The target was methylmalonic aciduria and homocystinuria type D protein from Cyanophyceae, possibly a single domain of it.

Target sequence: MIEKIDISIHAPTSFVTNNQKLILPDWDLPVAAVVIVLQQARFSLTNTKDCVNQEKDRLRDKFIHFGLDVVSALSDRGFLSDLIEPRTGYPLLSHPGEIAHDDVAVVKALLGFPVMIGNCSAIIHPSWGSAVYPSILISSALPLDLKPVLEKVVI

Starting minibinder: MEVEEPEPGVYRIRLDGGFPERPITEEDSKEARRLKREFYRKYGKTKTAKEKNREVLPITRRIYFKL

Here is the predicted structure of the unmutated complex.
């Protein structure tokens, strides 16, 4: 299988704009974009077996590498950004707030993908099914300004 | 790489071949610490001591590279 990546860039949801101080207490700029990074998993991620946890860890590490490169590139251009740590829902670089970001809810709201409720919430991707790992990056950059940065980092 | 604008102001980038397999190392931890310092130097706000103490307490147990 050739693993795929599906990235989308959006204006922030009302959850983010209404709750920014609770999610991102140290930000002094409004979030202007939410980036959804979906990685195809090797298999369904809907249970708690060791192989699923290992696959989630593998994809988390890939997201962190990518996300740090994106944050570095955005910082060089004068934009604020951070990763949302996918396991916890808290910001990676700045101090956590009172509430965690809900990556699954944001993917449902922005992409309209179904969510399967079980031991944990799981996204159903239209092409990959439940073999999908969601992660979020946030920025003060507008989606138009983010696009070329993301294109460059993924090359 | 496929890039499109499916709706005004929404962009999508699709790739074959995943992100590179690259283990997390101490260099990645150093880079994260550098970026955290830059965040607070350029964009972060000073918090009251009470706000900082609350945020440092148990909800700050993020483990960047332990897992």
């Amino acid at each position: 299988m050739i693993e795929k990546i599906d990235i989308s860039i959006h204006a922030p949801t009302s959850f983010v704009t209404n709750n920014q101080k609770l999610i991102l207490p140290d930000w002094d700029l409004p979030v202007a974009a939410v980036v959804i990074v979906l990685q195809q998993a090797r298999f369904s991620l809907t249970n708690t077996k060791d192989c699923v946890n290992q696959e989630k860890d593998r994809l988390r590490d890939k997201f962190i590498h990518f996300g740090l490169d994106v944050v570095s590139a955005l910082s060089d251009r004068g934009f604020l950004s951070d990763l949302i740590e996918p396991r916890t829902g808290y910001p990676l670089l700045s101090h956590p707030g009172e509430i965690a970001h809900d990556d699954v809810a944001v993917v449902k709201a922005l992409l309209g993908f179904p969510v399967m409720i079980g031991n944990c919430s799981a996204i159903i991707h239209p092409s990959w099914g439940s073999a999908v790992y969601p992660s979020i990056l946030i920025s003060s950059a507008l989606p138009l300004d983010l696009k070329p940065v993301l294109e460059k980092v993924v090359i | 790489m496929e890039v499109e604008e499916p709706e005004p102001g929404v962009y999508r980038i699709r790739l074959d071949g995943g992100f590179p397999e690259r283990p997390i190392t101490e260099e990645d931890s150093k880079e994260a610490r550098r970026l955290k310092r830059e965040f607070y130097r350029k964009y972060g706000k000073t918090k009251t001591a009470k706000e900082k103490n609350r945020e440092v307490l148990p909800i700050t147990r993020r483990i960047y590279f332990k897992l």

All structures and outcomes here were computed predictions, with nothing measured in a lab.

## Variant 1: Strand and helix

Tyr11Met + Arg14Tyr + Leu35His + Tyr43Glu altered the starting design, the first baseline. On the binder's second strand, Tyr11 had rested against target Ile9, Pro143, Leu144 and Lys147, and Arg14 against target Asp6. On its first helix, Leu35 had met target Leu68, Val71 and Leu93, and Tyr43 target Phe79 and Leu80.

With these replacements, the target was predicted to be held far more weakly. No reliable binding arrangement emerged, perhaps because polar side chains now faced greasy surfaces.

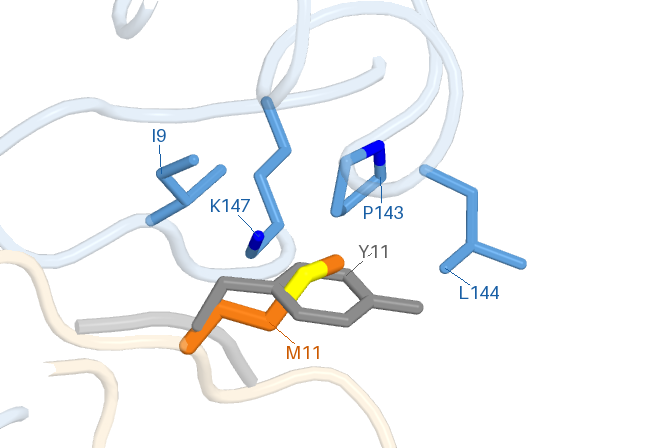
Tyr11Met, with the old side chain gray, the new one orange, and target Ile9, Pro143, Leu144 and Lys147 blue. The close-ups each come from a single predicted structure, whose polar contacts are dashed; the text goes by what most predictions agree on, which may be fewer bonds.

## Variant 2: A larger ring

Tyr40Trp replaced a first-helix tyrosine that had hydrogen-bonded to target Asp26 and His95.

Carrying it, the binder was expected to attach less firmly. Tryptophan still touched target His95 but made none of those hydrogen bonds, suggesting that tyrosine's hydroxyl was useful in this arrangement.

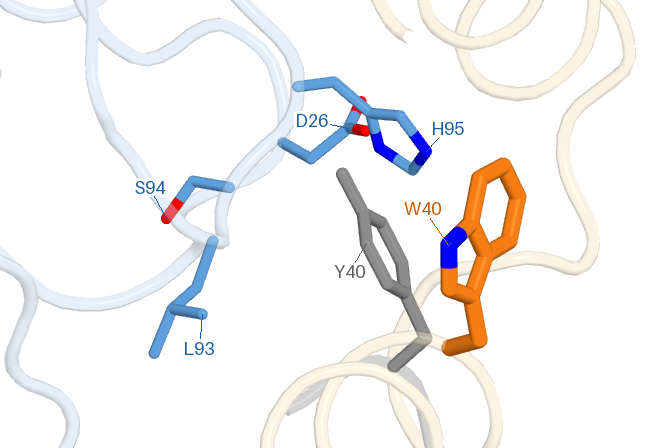
Tyr40Trp beside target Asp26, Leu93, Ser94 and His95.

## Variant 3: Scattered positions

Next came Gly9Val + Arg12Phe + Arg34Leu + Ile59Asp. Binder Gly9 had grazed the target, Arg12 had formed a salt bridge with target Asp6, Arg34 had hydrogen-bonded to target Ser72, and Ile59 had touched target Pro96.

The takeaway was that predicted binding deteriorated sharply. The binder could not be placed with confidence, so contacts offered no explanation.

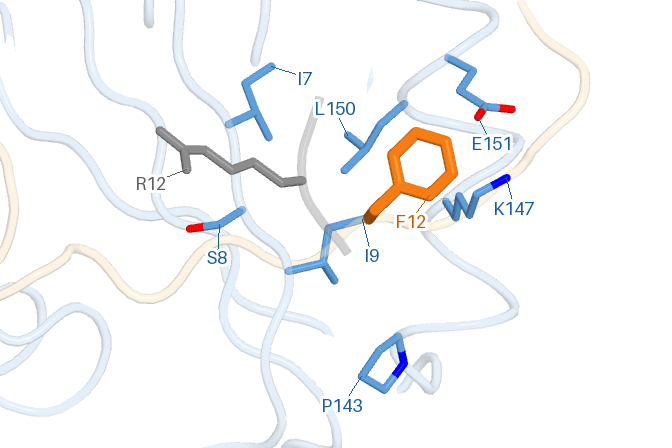
Arg12Phe, overlaid on the baseline's pose, with target Ile7, Ser8, Ile9 and Leu150.

## Variant 4: A proline in the strand

Tyr11Pro + Phe19Met + Leu35Glu + Tyr43Val revisited three hydrophobic contacts from variant 1. It also changed binder Phe19, a loop residue nestled among target Ile5, Val37, Gln39, Lys62 and Phe66.

This variant was predicted to bind far more weakly than the baseline, and its placement was uncertain. Proline lacks a backbone NH and may have disrupted strand pairing with target Ile9, though it was not tested alone.

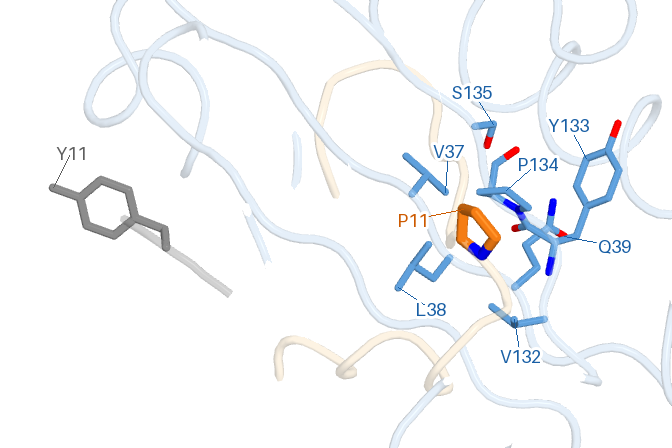
Tyr11Pro, overlaid on the baseline's pose, with target Val37, Gln39, Tyr133 and Pro134.

## Variant 5: Three arginines and a phenylalanine

Before Arg12Val + Arg22Tyr + Arg54Leu + Phe65Leu, binder Arg12 had paired with target Asp6, and loop residue Arg22 had hydrogen-bonded to target His65. The other two, on the second helix, had lacked steady contacts.

Against the baseline, the modelled hold was much looser. Binder Arg14 took over the salt bridge and Leu54 reached target Pro96, but the loop lost its hydrogen bonds to target His65, which may have contributed.

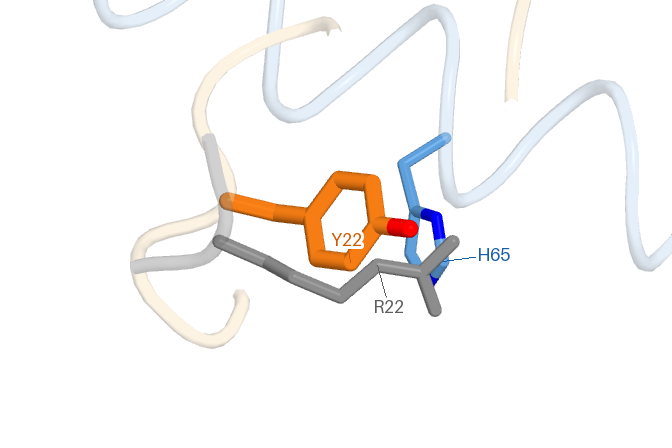
Arg22Tyr beside target His65.

## Variant 6: Loop and both helices

Phe19Tyr + Tyr40Lys + Glu55Ser + Arg62Met changed the binder's pocket-filling Phe19, two residues touching target His95, and Arg62, which had met target Tyr90.

Computed binding showed a large decrease. Binder Tyr19 traded most of the pocket for target His65 and Asp69, while Lys40 found no steady partner. Both losses plausibly mattered.

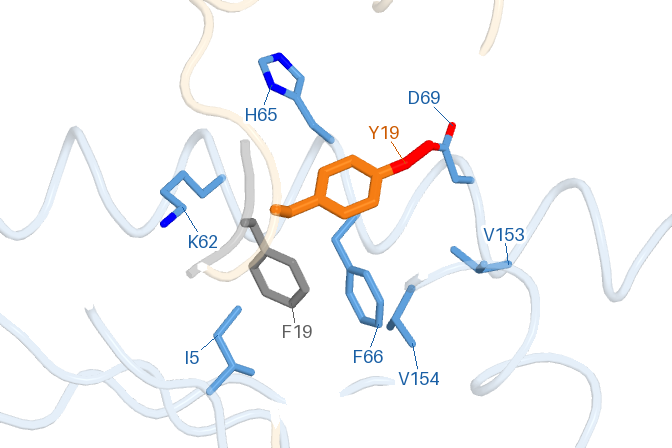
Phe19Tyr with target Ile5, Lys62, His65, Phe66 and Asp69.

## Variant 7: Ring to methyl

Phe19Ala alone removed the binder ring that had sat between target Ile5, Val37 and Phe66.

With it, the target was predicted to be held far more tightly, and this became the baseline. Alanine only brushed target Lys62 and Ile155, but the binder shifted: its Arg12 reached target Ser8, its Asp16 met target Ile2, and its Ile24 backbone hydrogen-bonded to target Asp61. The gain probably came from that repositioning.

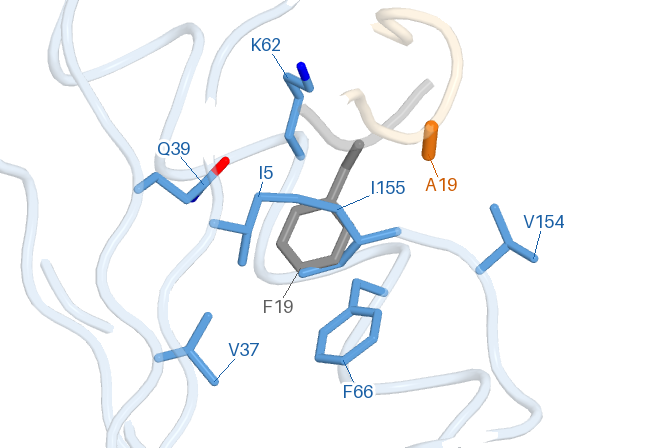
Phe19Ala among target Ile5, Val37, Gln39, Lys62 and Phe66.

## Variant 8: Acid to aromatic

Asp16Tyr replaced a binder loop residue that had touched target Ile2 and formed a salt bridge with target Lys4.

Carrying it, the binder was expected to attach much less firmly. No dependable complex emerged. Tyrosine is bulkier and uncharged, so either crowding or the missing salt bridge could have been responsible.

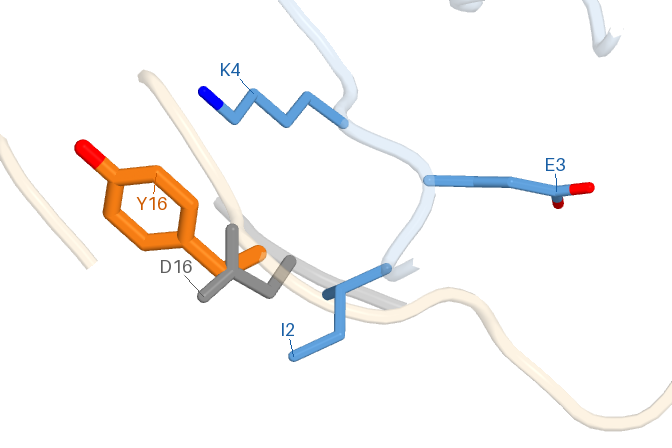
Asp16Tyr beside target Ile2, Glu3 and Lys4.

## Variant 9: Four nonpolar positions

Ile13Phe + Ile24Asn + Ala49Asn + Val56Tyr followed. Binder strand residue Ile13 had leaned on target Leu150, and loop residue Ile24 on target Asp61, Ile64 and His65. On the second helix, Ala49 had met target Trp27 and Leu80, and Val56 target Leu93.

Predicted binding was far weaker than the baseline's, with no trustworthy placement. Added bulk or polarity may have spoiled the packing.

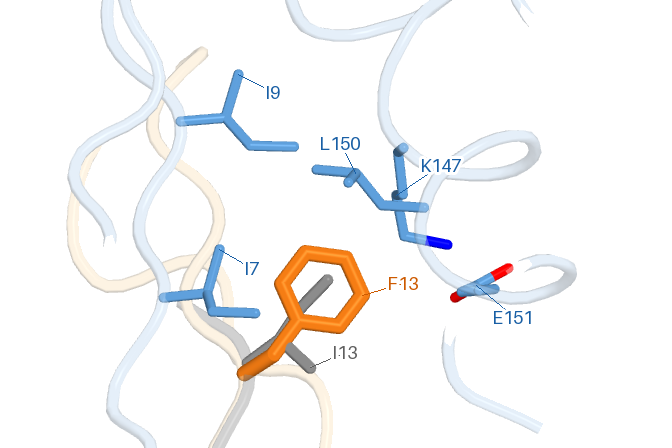
Ile13Phe with target Ile7, Ile9, Lys147, Leu150 and Glu151.

## Variant 10: Isoleucines and charges

Ile13Asn + Ile24Phe + Lys36Glu + Arg61Lys changed the same two isoleucines and two helix residues. Binder Lys36 had hydrogen-bonded to the target backbone at Pro91, Leu92 and Ser94, and Arg61 had paired with target Asp69.

The upshot was a steep deterioration in predicted binding, with the arrangement unresolved. One possible cause was that glutamate cannot donate hydrogen bonds to backbone carbonyls as lysine does.

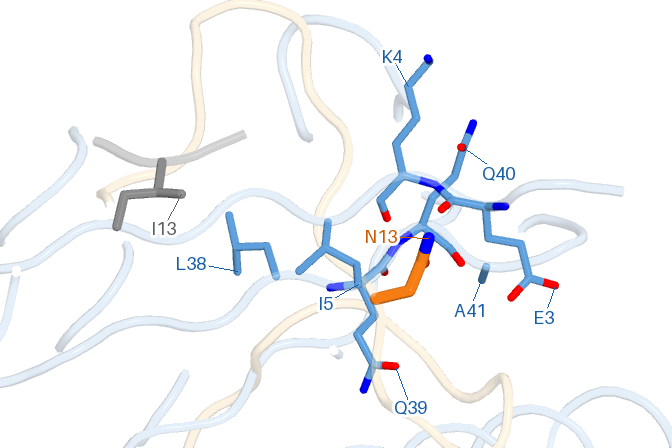
Ile13Asn, overlaid on the baseline's pose, with target Glu3, Lys4, Ile5 and Gln39.

## Variant 11: Revisiting the loop and helices

Gly17Arg + Ala19Phe + Ser29Asp + Thr60Ile included restoring the binder's ring where alanine had made little contact. Binder Gly17 had paired with the backbone of target Glu3, Ser29 had lacked a steady partner, and Thr60 had touched target Leu68, Leu92 and Leu93.

Against the baseline, the modelled hold was firmer, and all four replacements were carried forward. Binder Arg17 kept its pairing and added a hydrogen bond to the backbone of target Val154. Phe19 refilled its pocket, Asp29 on the first helix formed salt bridges with target Arg60 and Arg87, and Ile60 rested on target Leu93.

The new polar contacts likely helped, though none was isolated. Phenylalanine's return suggested that the best residue at position 19 depended on the rest of the binder.

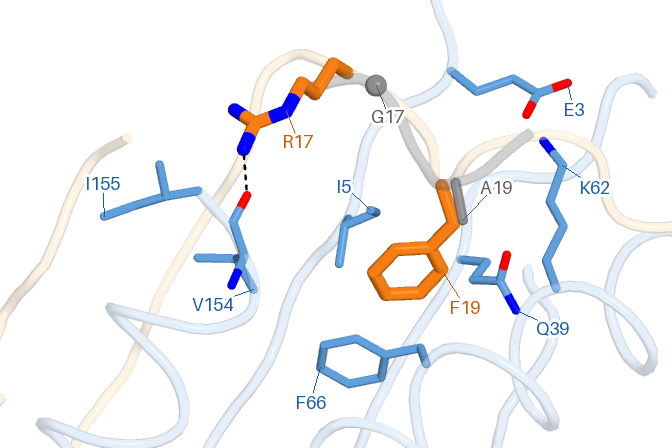
Ala19Phe + Gly17Arg with target Glu3, Ile5, Lys62, Phe66 and Val154.

## Variant 12: Lysine to isoleucine

Lys50Ile replaced a second-helix residue that had hydrogen-bonded to the backbone of target Gly78.

Computed binding showed essentially no change, so the baseline stayed. Isoleucine settled against target Leu29, perhaps offsetting the lost bond.

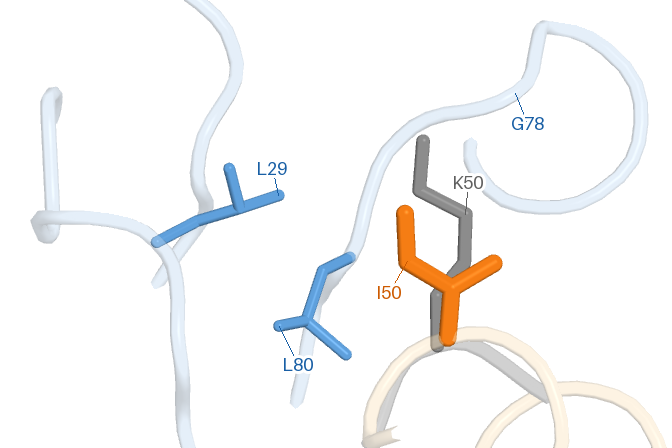
Lys50Ile beside target Leu29, Gly78 and Leu80.

## Variant 13: Fewer charges

Arg17Gly + Arg22Tyr + Asp29Ala + Ala49Ser removed the binder side chains that had reached target Val154, Arg60 and Arg87. Binder Arg22 had touched target His65, and Ala49 target Asp26 and Trp27.

With this set, the target was predicted to be held far more weakly. No credible arrangement appeared, which fitted a role for binder Arg17 and Asp29 without proving it.

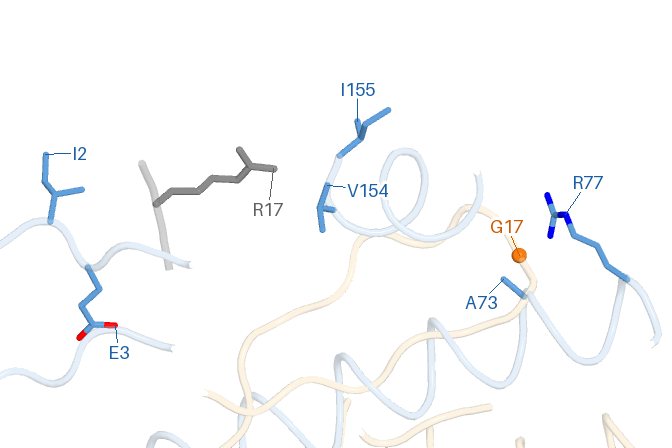
Arg17Gly, overlaid on the baseline's pose, with target Ile2, Glu3, Val154 and Ile155.

## Variant 14: Four polar side chains

Before Glu21Leu + Arg22Tyr + Tyr40Trp + Asn53Ser, binder Glu21 had formed salt bridges with target Arg42, Arg58 and Lys62, and Arg22 had met target His65. Binder Tyr40 had hydrogen-bonded to the backbone of target Leu93, and Asn53 to target Ser81 and Ser94.

Carrying these, the binder was expected to attach about as firmly, and the baseline stayed. Binder Ser53 lost its bonds, but Tyr22 retained target His65. Leu21 still lay against target Arg58 and Lys62, shedding both the salt bridges and a possible repulsion from target Glu3. Trp40 preserved tyrosine's hydrogen bond this time, perhaps explaining the contrast with variant 2.

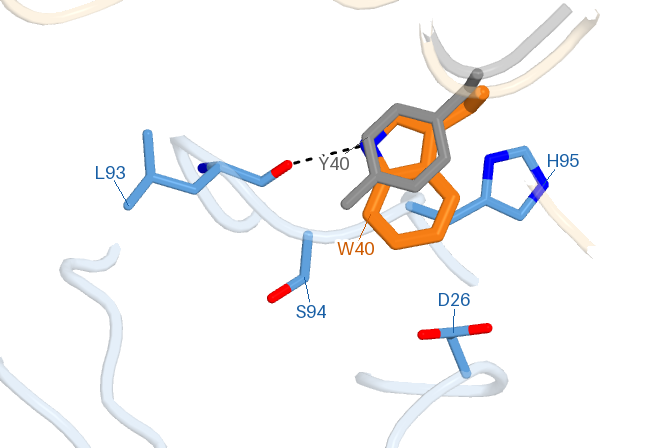
Tyr40Trp with target Asp26, Leu93, Ser94 and His95.

## Variant 15: Hydroxyls and amides

Tyr11Phe + Asp16Asn + Lys36Asn + Asn53Ser altered the binder's ring beside target Pro143, its salt bridge to target Lys4, and its hydrogen bonds around target Ser81 and Pro91 to Ser94.

Predicted binding held roughly steady, and the baseline remained. Binder Phe11 kept tyrosine's contacts, Asn36 bonded to the backbone of target Leu93, and Asn16 and Ser53 made only glancing contact. The salt bridge seemed dispensable here, hinting that bulk mattered in Asp16Tyr.

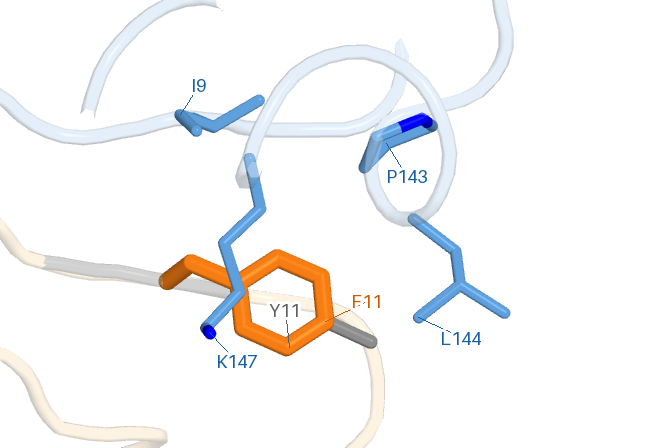
Tyr11Phe among target Ile9, Pro143, Leu144 and Lys147.

## Variant 16: Neighbouring tyrosines

Arg12Tyr + Ile13Tyr + Asp29Glu + Arg61Thr changed binder Ile13, which had touched target Leu150 and Glu151, and residues forming salt bridges with target Asp6, Arg60, Arg87 and Asp69.

Against the baseline, the modelled hold was looser. Both tyrosines found new contacts, and binder Arg14 picked up target Asp6. However, the bridges to target Arg87 and Asp69 disappeared, possibly outweighing those gains.

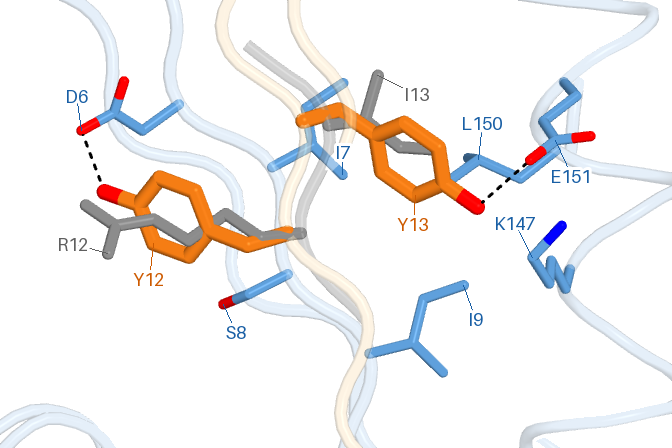
Ile13Tyr + Arg12Tyr with target Asp6, Ile7, Ser8, Leu150 and Glu151.

## What the predictions favored

The best design was variant 11, predicted to bind far better than the start. With Phe19 restored, its net replacements were Gly17Arg + Ser29Asp + Thr60Ile.

Final sequence: MEVEEPEPGVYRIRLDRGFPERPITEEDDKEARRLKREFYRKYGKTKTAKEKNREVLPIIRRIYFKL

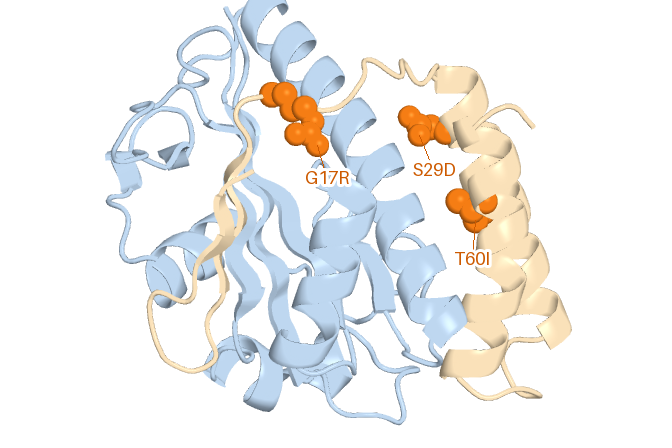
The final complex, with the target pale blue, the binder pale orange and side chains differing from the start as orange spheres.

The predictions favored a binder strand and loop paired along target Glu3 to Ile9, with an aromatic ring at binder position 11 and aliphatic side chains at 13 and 15. The best design added arginine at 17 and aspartate at 29, which reached two target arginines where glutamate reached one. It also kept Ile24 against target Ile64, Arg61 opposite target Asp69, and nonpolar residues at 56, 57 and 60 over target Leu93. Most of this evidence came from grouped replacements.

Binder positions 19 and 40 depended on context, while 21, 50 and 53 tolerated change. The predictions argued against tyrosine at 16 and, less certainly, against proline in the strand, aromatic or polar replacements at 13 and 24, and a negative charge at 36.